Biochemist: The target is prefoldin subunit beta from the Asgard group: MNMSQNISRQLEDKLKQYQTLQQKLMSVQQQIQQMKVEQIEIEKALKEIKELPEDEQCYRNIGRIMVKSTIKDTKTKLTDRKELIETRIELSQKSHDKIQKQFTELEQTIRSSLERSDAEKAS

The starting binder is this nanobody: QVQLVESGGGLVQAGGSLRLSCAASGRTFNVFTMAWFRRAPGKEREFVAAINLYGGTLYYTDSVKGRFTISRDHAKNTVSLQMNSLRPEDTAVYYCAASQYMLPVRRLFSSWGQGTRVTVSA

Modelled complex:
């Protein structure tokens, strides 16, 4: 087995892994930002309806449609959604941090492999 | 398929300043790092500075830290290198480069400009 081919294949595999981790980092960060925007929107909505009578009619935005509801029901559902989003953000942040650590470690490995290869060429 | 065009090179006295620009066009959606490299006579290309387009992290080689600043203009899709306190050893052809990886290592840059000459006289 040729030693040069093994080193090149190993580097190519690490670069593929690096690209995959790069794409995962971007995806998870984008998901976290989207959830943080929804969190701010929910907090704002809860603040705005705080002083309204609970039996007063209102509309909740569910995706692209408006659904008739009461202030009481809306407070409950927004509070439940807020708690779910807080949990999902925490879990996604932990996942992001784990991927970030793997990404940084692989980066150091790739950099070392590229430097070693250059040194061997010079000798 | 990314095309890179450098501009701003020229002759300047030691201690002076120059600003290089790199315009990127084509399929730029896969570009995650843009960088400047330079090639002095009789030497190989060496890394100067890079900017990671995800998160905006900046990288500099030690010999240019505090003197050179890399920046990005999102509106014009350009990357610039402000070079201050120039020294004769900064004389080189400066190349703009682009990579699909966040890691700013020379071998990972697949798109290169034609280069712009910077000469720093004593």

Structural biologist: All structures and binding changes here come from computational prediction, not laboratory measurement.

Biochemist: Numbering each chain sequentially, the first trial is L103M in the nanobody's CDR3. What happens?

Structural biologist: Predicted affinity increases, and this becomes the working design. Like leucine, methionine lies against target Y18, E107 and I110, with a backbone hydrogen bond to Y18. It also reaches target R111, probably because its unbranched side chain is longer and more flexible.

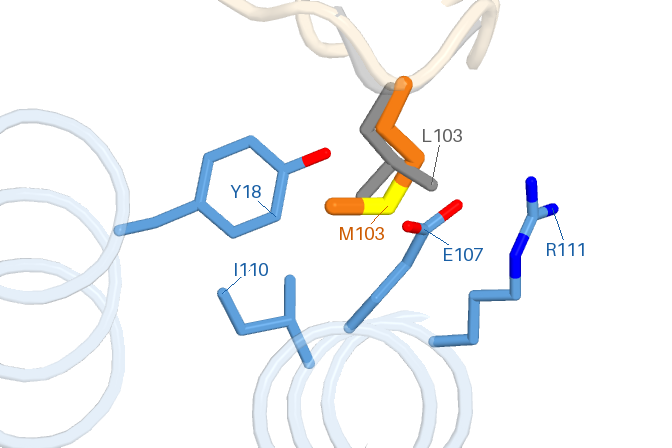
L103M, with the old side chain gray, the new one orange, and target Y18, E107, I110 and R111 blue. Only one of the repeated predictions is pictured each time, with dashes for its possible hydrogen bonds; the text counts only contacts that most of the models share.

Biochemist: What about Y54F in CDR2?

Structural biologist: It is predicted to destabilize the complex, so tyrosine stays. Tyrosine contacts target L25, M26 and Q29, and hydrogen-bonds to target H96 and the L25 backbone. Phenylalanine retains only the M26 and Q29 contacts, suggesting that the hydroxyl is useful in this version of the interface.

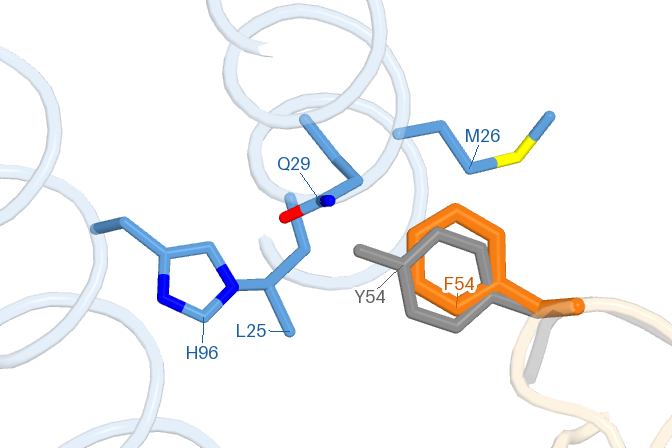
Y54F beside target L25, M26, Q29 and H96.

Biochemist: And F32W in CDR1 with R107H in CDR3?

Structural biologist: Predicted affinity is about the same with F32W/R107H, and neither mutation is kept. Tryptophan adds target Q23 to the existing Q22 and M26 contacts, and binder Y54 gains a hydrogen bond to the M26 backbone. Histidine stays against target L114, but loses arginine's hydrogen bond to S117 and replaces its D118 salt bridge with a hydrogen bond. The changes may cancel, or each may matter little.

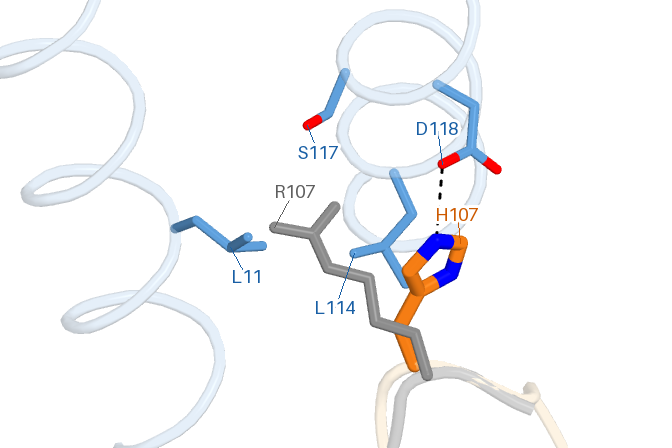
R107H with target L114, S117 and D118.

Biochemist: How does M102W/P104V, both in CDR3, fare?

Structural biologist: The pair is predicted to stabilize the complex and joins the working design. Tryptophan preserves the backbone hydrogen bond to target Q22 and the packing against target Q22 and F103, while exchanging Y18 for L25 and M26. Its broad ring plausibly suits that hydrophobic patch. Proline only grazes target R111, whereas valine makes a backbone hydrogen bond to it. Elsewhere, binder F32 stops packing against target Q22, and binder Y54 against target L25. This trial alone cannot divide the credit.

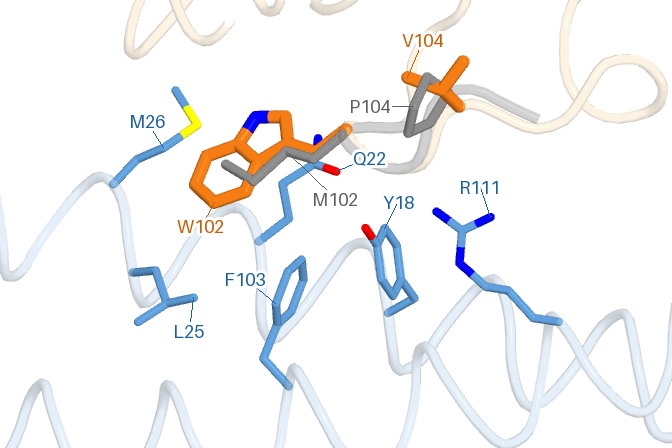
M102W/P104V among target Y18, Q22, L25, M26, F103 and R111.

Biochemist: What does Y54F/G55D do in CDR2?

Structural biologist: Predicted affinity is higher, and both mutations carry forward. Phenylalanine adds target Q30 to tyrosine's M26 and Q29 contacts. By now the tyrosine lacks its earlier hydrogen bonds, so removing the hydroxyl may cost less than before. Neither glycine nor aspartate at binder position 55 touches the target consistently, so contacts don't explain any contribution from G55D, and neither mutation can be credited alone.

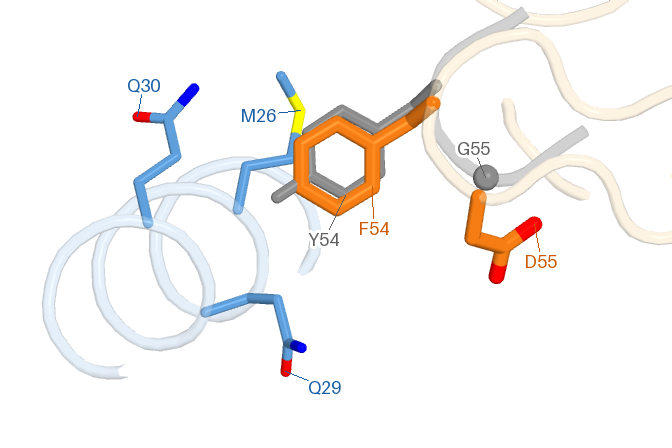
Y54F/G55D with target M26, Q29 and Q30.

Biochemist: What if W102M puts methionine back in CDR3?

Structural biologist: Predicted affinity decreases, so tryptophan remains. Methionine holds on to target Q22 and F103 but loses L25 and M26, although binder F32 regains its Q22 contact. Because binder V104 is unchanged, this isolates a benefit of tryptophan, probably its wider hydrophobic coverage.

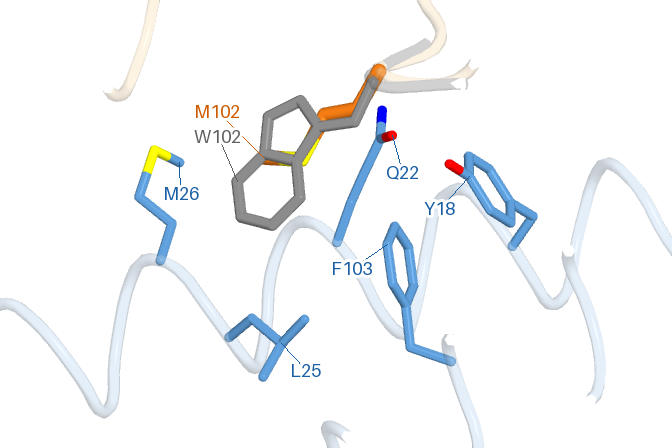
W102M with target Q22, L25, M26 and F103.

Biochemist: And the CDR3 combination W102M/R107K?

Structural biologist: It is predicted to destabilize the complex and is set aside. Methionine again gives up target L25 and M26. Lysine keeps the salt bridge to target D118 but loses L114 and S117. Binder V105 and L108 also lose target R111 and L114, respectively, while binder F32 regains Q22. Given the previous trial, W102M could be enough to explain the decline.

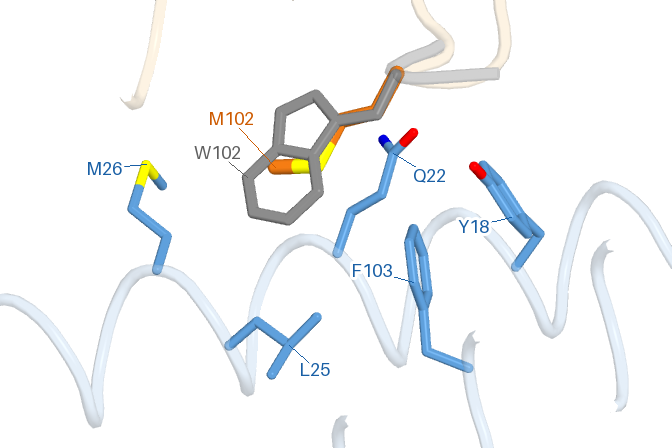
The W102M mutation of this pair, near target Q22, L25, M26 and F103.

Biochemist: What comes of R107N alone?

Structural biologist: Predicted affinity is essentially unchanged, and the working design keeps arginine. Arginine rests against target L114, hydrogen-bonds to S117 and pairs with D118, whereas asparagine merely brushes L114 and D118. However, arginine also sits near the positively charged target K121. Relief of that repulsion might offset the lost contacts, or this position may simply contribute little.

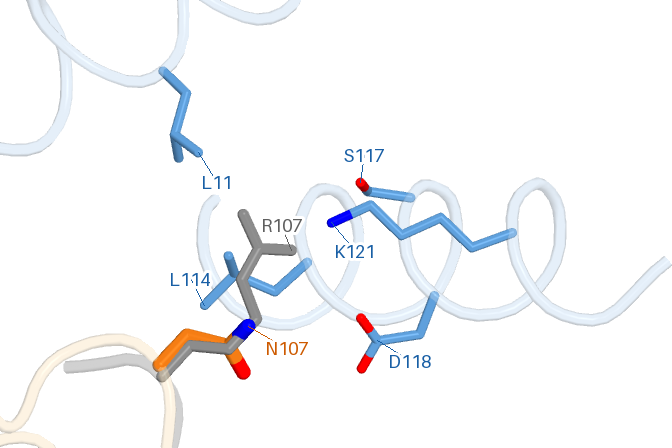
R107N beside target L114, S117, D118 and K121.

Biochemist: How about F54G/W102M, spanning CDR2 and CDR3?

Structural biologist: Predicted affinity is far lower, so both rings stay. Glycine has no side chain to cover target M26, Q29 and Q30, and scarcely reaches M26. Methionine contacts target Q22, M26 and F103 but misses L25. Binder F32 shifts from target M26 to Q22, and binder R107 gains a hydrogen bond to the target L114 backbone. The drop exceeds that of W102M alone, suggesting that the F54 ring matters, though glycine may also loosen the loop.

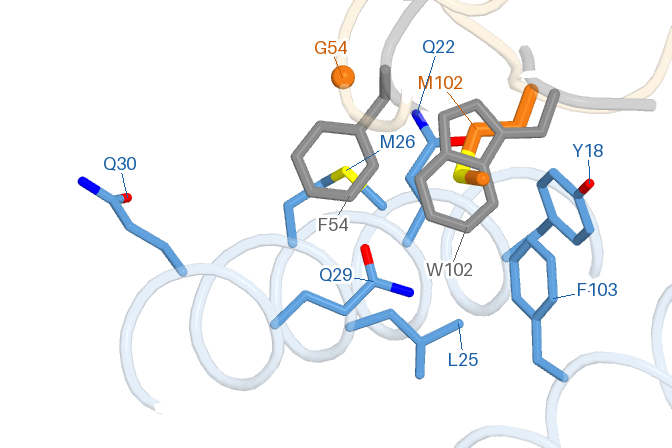
F54G/W102M with target Q22, L25, M26, Q29, Q30 and F103.

Biochemist: What does R107H do by itself?

Structural biologist: It leaves predicted affinity about level and isn't adopted. Histidine lies against target L114 and D118 and hydrogen-bonds to D118, without arginine's S117 bond or its charge near K121. The neighbouring binder R106 takes over the salt bridge with D118, which may compensate.

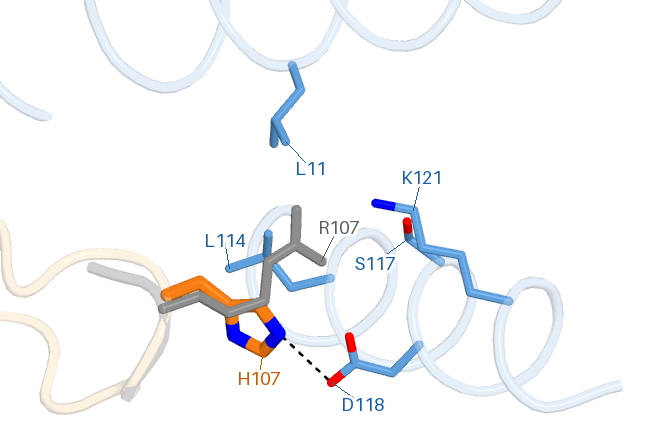
R107H near target L114, S117, D118 and K121.

Biochemist: And W102L in the same loop?

Structural biologist: Predicted affinity is lower, and tryptophan is retained. Leucine keeps the backbone hydrogen bond to target Q22 and contacts target Q22, M26 and F103, but not L25. Binder L108 also loses target L114. Both leucine and methionine miss L25, so hydrophobicity seems insufficient without tryptophan's reach.

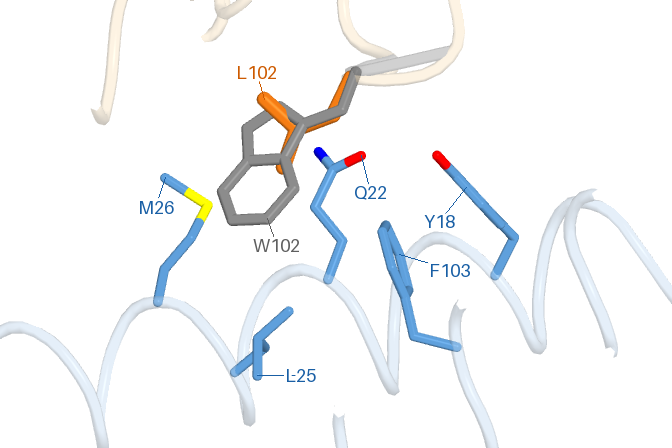
W102L among target Q22, L25, M26 and F103.

Biochemist: What is the result of F54M/Y101L, in CDR2 and CDR3?

Structural biologist: Together they are predicted to destabilize the complex, so the working design stands. Methionine keeps target M26 but loses Q29 and Q30. Leucine keeps tyrosine's contacts with target Y18 and Q19 but loses L15. Each replaces a ring with a side chain that covers less of the helix, and either or both could be responsible.

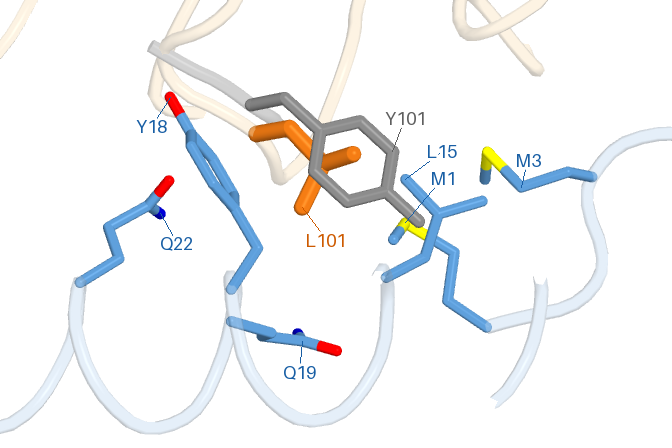
Y101L beside target L15, Y18, Q19 and Q22.

Biochemist: How does R107K fare on its own?

Structural biologist: Predicted affinity holds roughly steady, and arginine stays in the working design. Lysine preserves the salt bridge to target D118 and remains close to K121, but gives up the L114 contact and the S117 hydrogen bond. With asparagine and histidine also tolerated, this CDR3 position appears undemanding. That supports W102M as the likely cause of the decline with W102M/R107K.

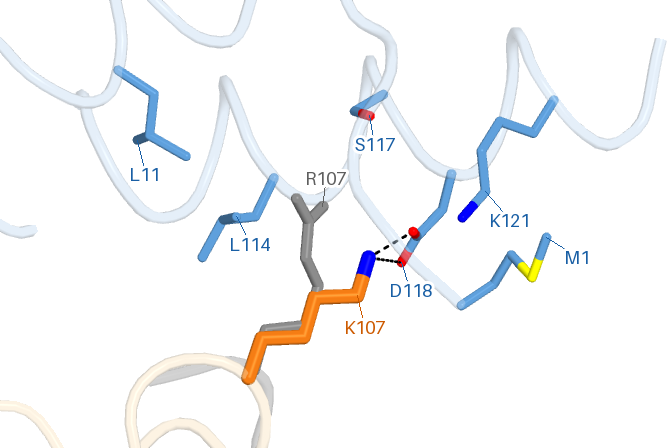
R107K beside target L114, S117, D118 and K121.

Biochemist: What about Y101W/L108Y, within CDR3?

Structural biologist: Predicted affinity decreases, and neither is carried forward. Binder position 101 still meets target L15, Y18 and Q19, and position 108 still meets L15 and L114. Meanwhile, binder V105 loses target R111, and binder R107 loses its hydrogen bond to S117. The extra bulk finds no new partners and may displace the rest of the loop.

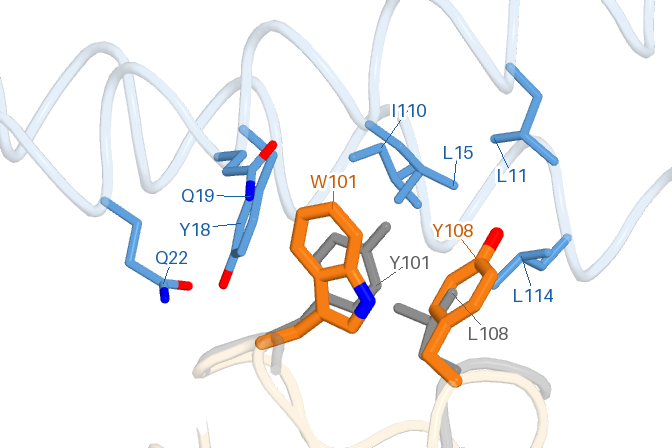
Y101W/L108Y among target L15, Y18, Q19 and L114.

Biochemist: What happens with F32S/V104D, in CDR1 and CDR3?

Structural biologist: Predicted affinity is much lower, and both mutations are dropped. In the working design, binder F32 rests on target M26, while binder V104 now only skims target R111. The variant cannot be placed reliably on the target, so its contacts are unknown. Serine may leave M26 less covered, and aspartate may put a charge where the loop cannot accommodate it, but the two effects cannot be separated.

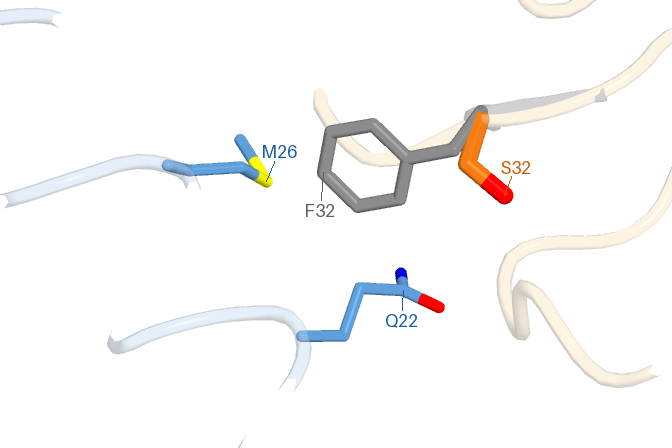
F32S near target Q22 and M26, with the variant laid onto the earlier design's pose.

Biochemist: And M103A in CDR3?

Structural biologist: It is predicted to destabilize the complex greatly, so methionine stays. Alanine still touches target Y18 and keeps the backbone hydrogen bond to it, but loses target E107, I110 and R111. Since this is a single mutation, it points directly to the side chain, whose length probably lets it span the two helical stretches of the site.

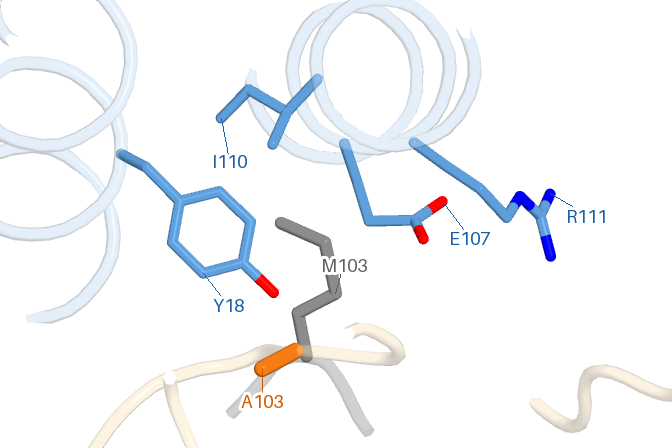
M103A with target Y18, E107, I110 and R111.

Biochemist: Which design comes out best overall?

Structural biologist: The one carrying Y54F/G55D/M102W/L103M/P104V. Its predicted affinity is far higher than the starting nanobody's, and its interface is modelled with confidence. Its sequence is: QVQLVESGGGLVQAGGSLRLSCAASGRTFNVFTMAWFRRAPGKEREFVAAINLFDGTLYYTDSVKGRFTISRDHAKNTVSLQMNSLRPEDTAVYYCAASQYWMVVRRLFSSWGQGTRVTVSA

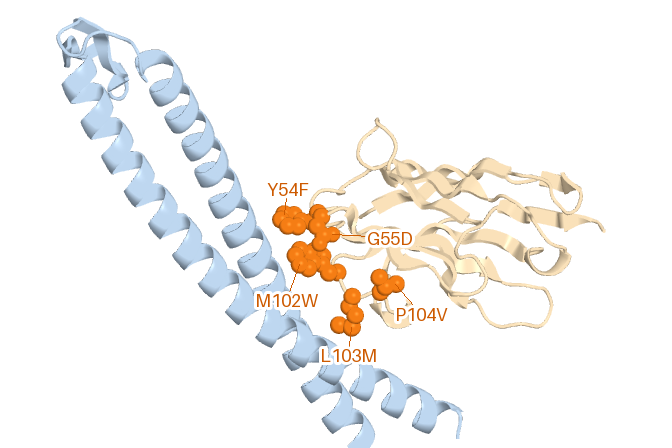
The final complex, with the target pale blue, the binder pale orange, and the side chains that differ from the start as orange spheres.

Biochemist: So what does this target want from a binder?

Structural biologist: The predictions favor broad hydrophobic coverage of its helices, chiefly by CDR3. The clearest preferences are a long, flexible methionine at binder position 103, reaching from target Y18 to E107, I110 and R111, and a tryptophan at 102, covering target Q22, L25, M26 and F103. Backbone hydrogen bonds to target Y18 and Q22 accompany that packing. In CDR2, they favor an aromatic ring at 54 over target M26 and Q29, though phenylalanine beats tyrosine only in the later design and together with binder D55.

Binder F32, Y101, V104 and L108 seem worth keeping, although that evidence comes from paired mutations. Position 107 is permissive despite its salt bridge, accepting asparagine, histidine or lysine. The predictions argue against smaller side chains at 102 or 103, and against the combinations that remove the ring at 54, enlarge 101 and 108 together, or make 32 and 104 polar.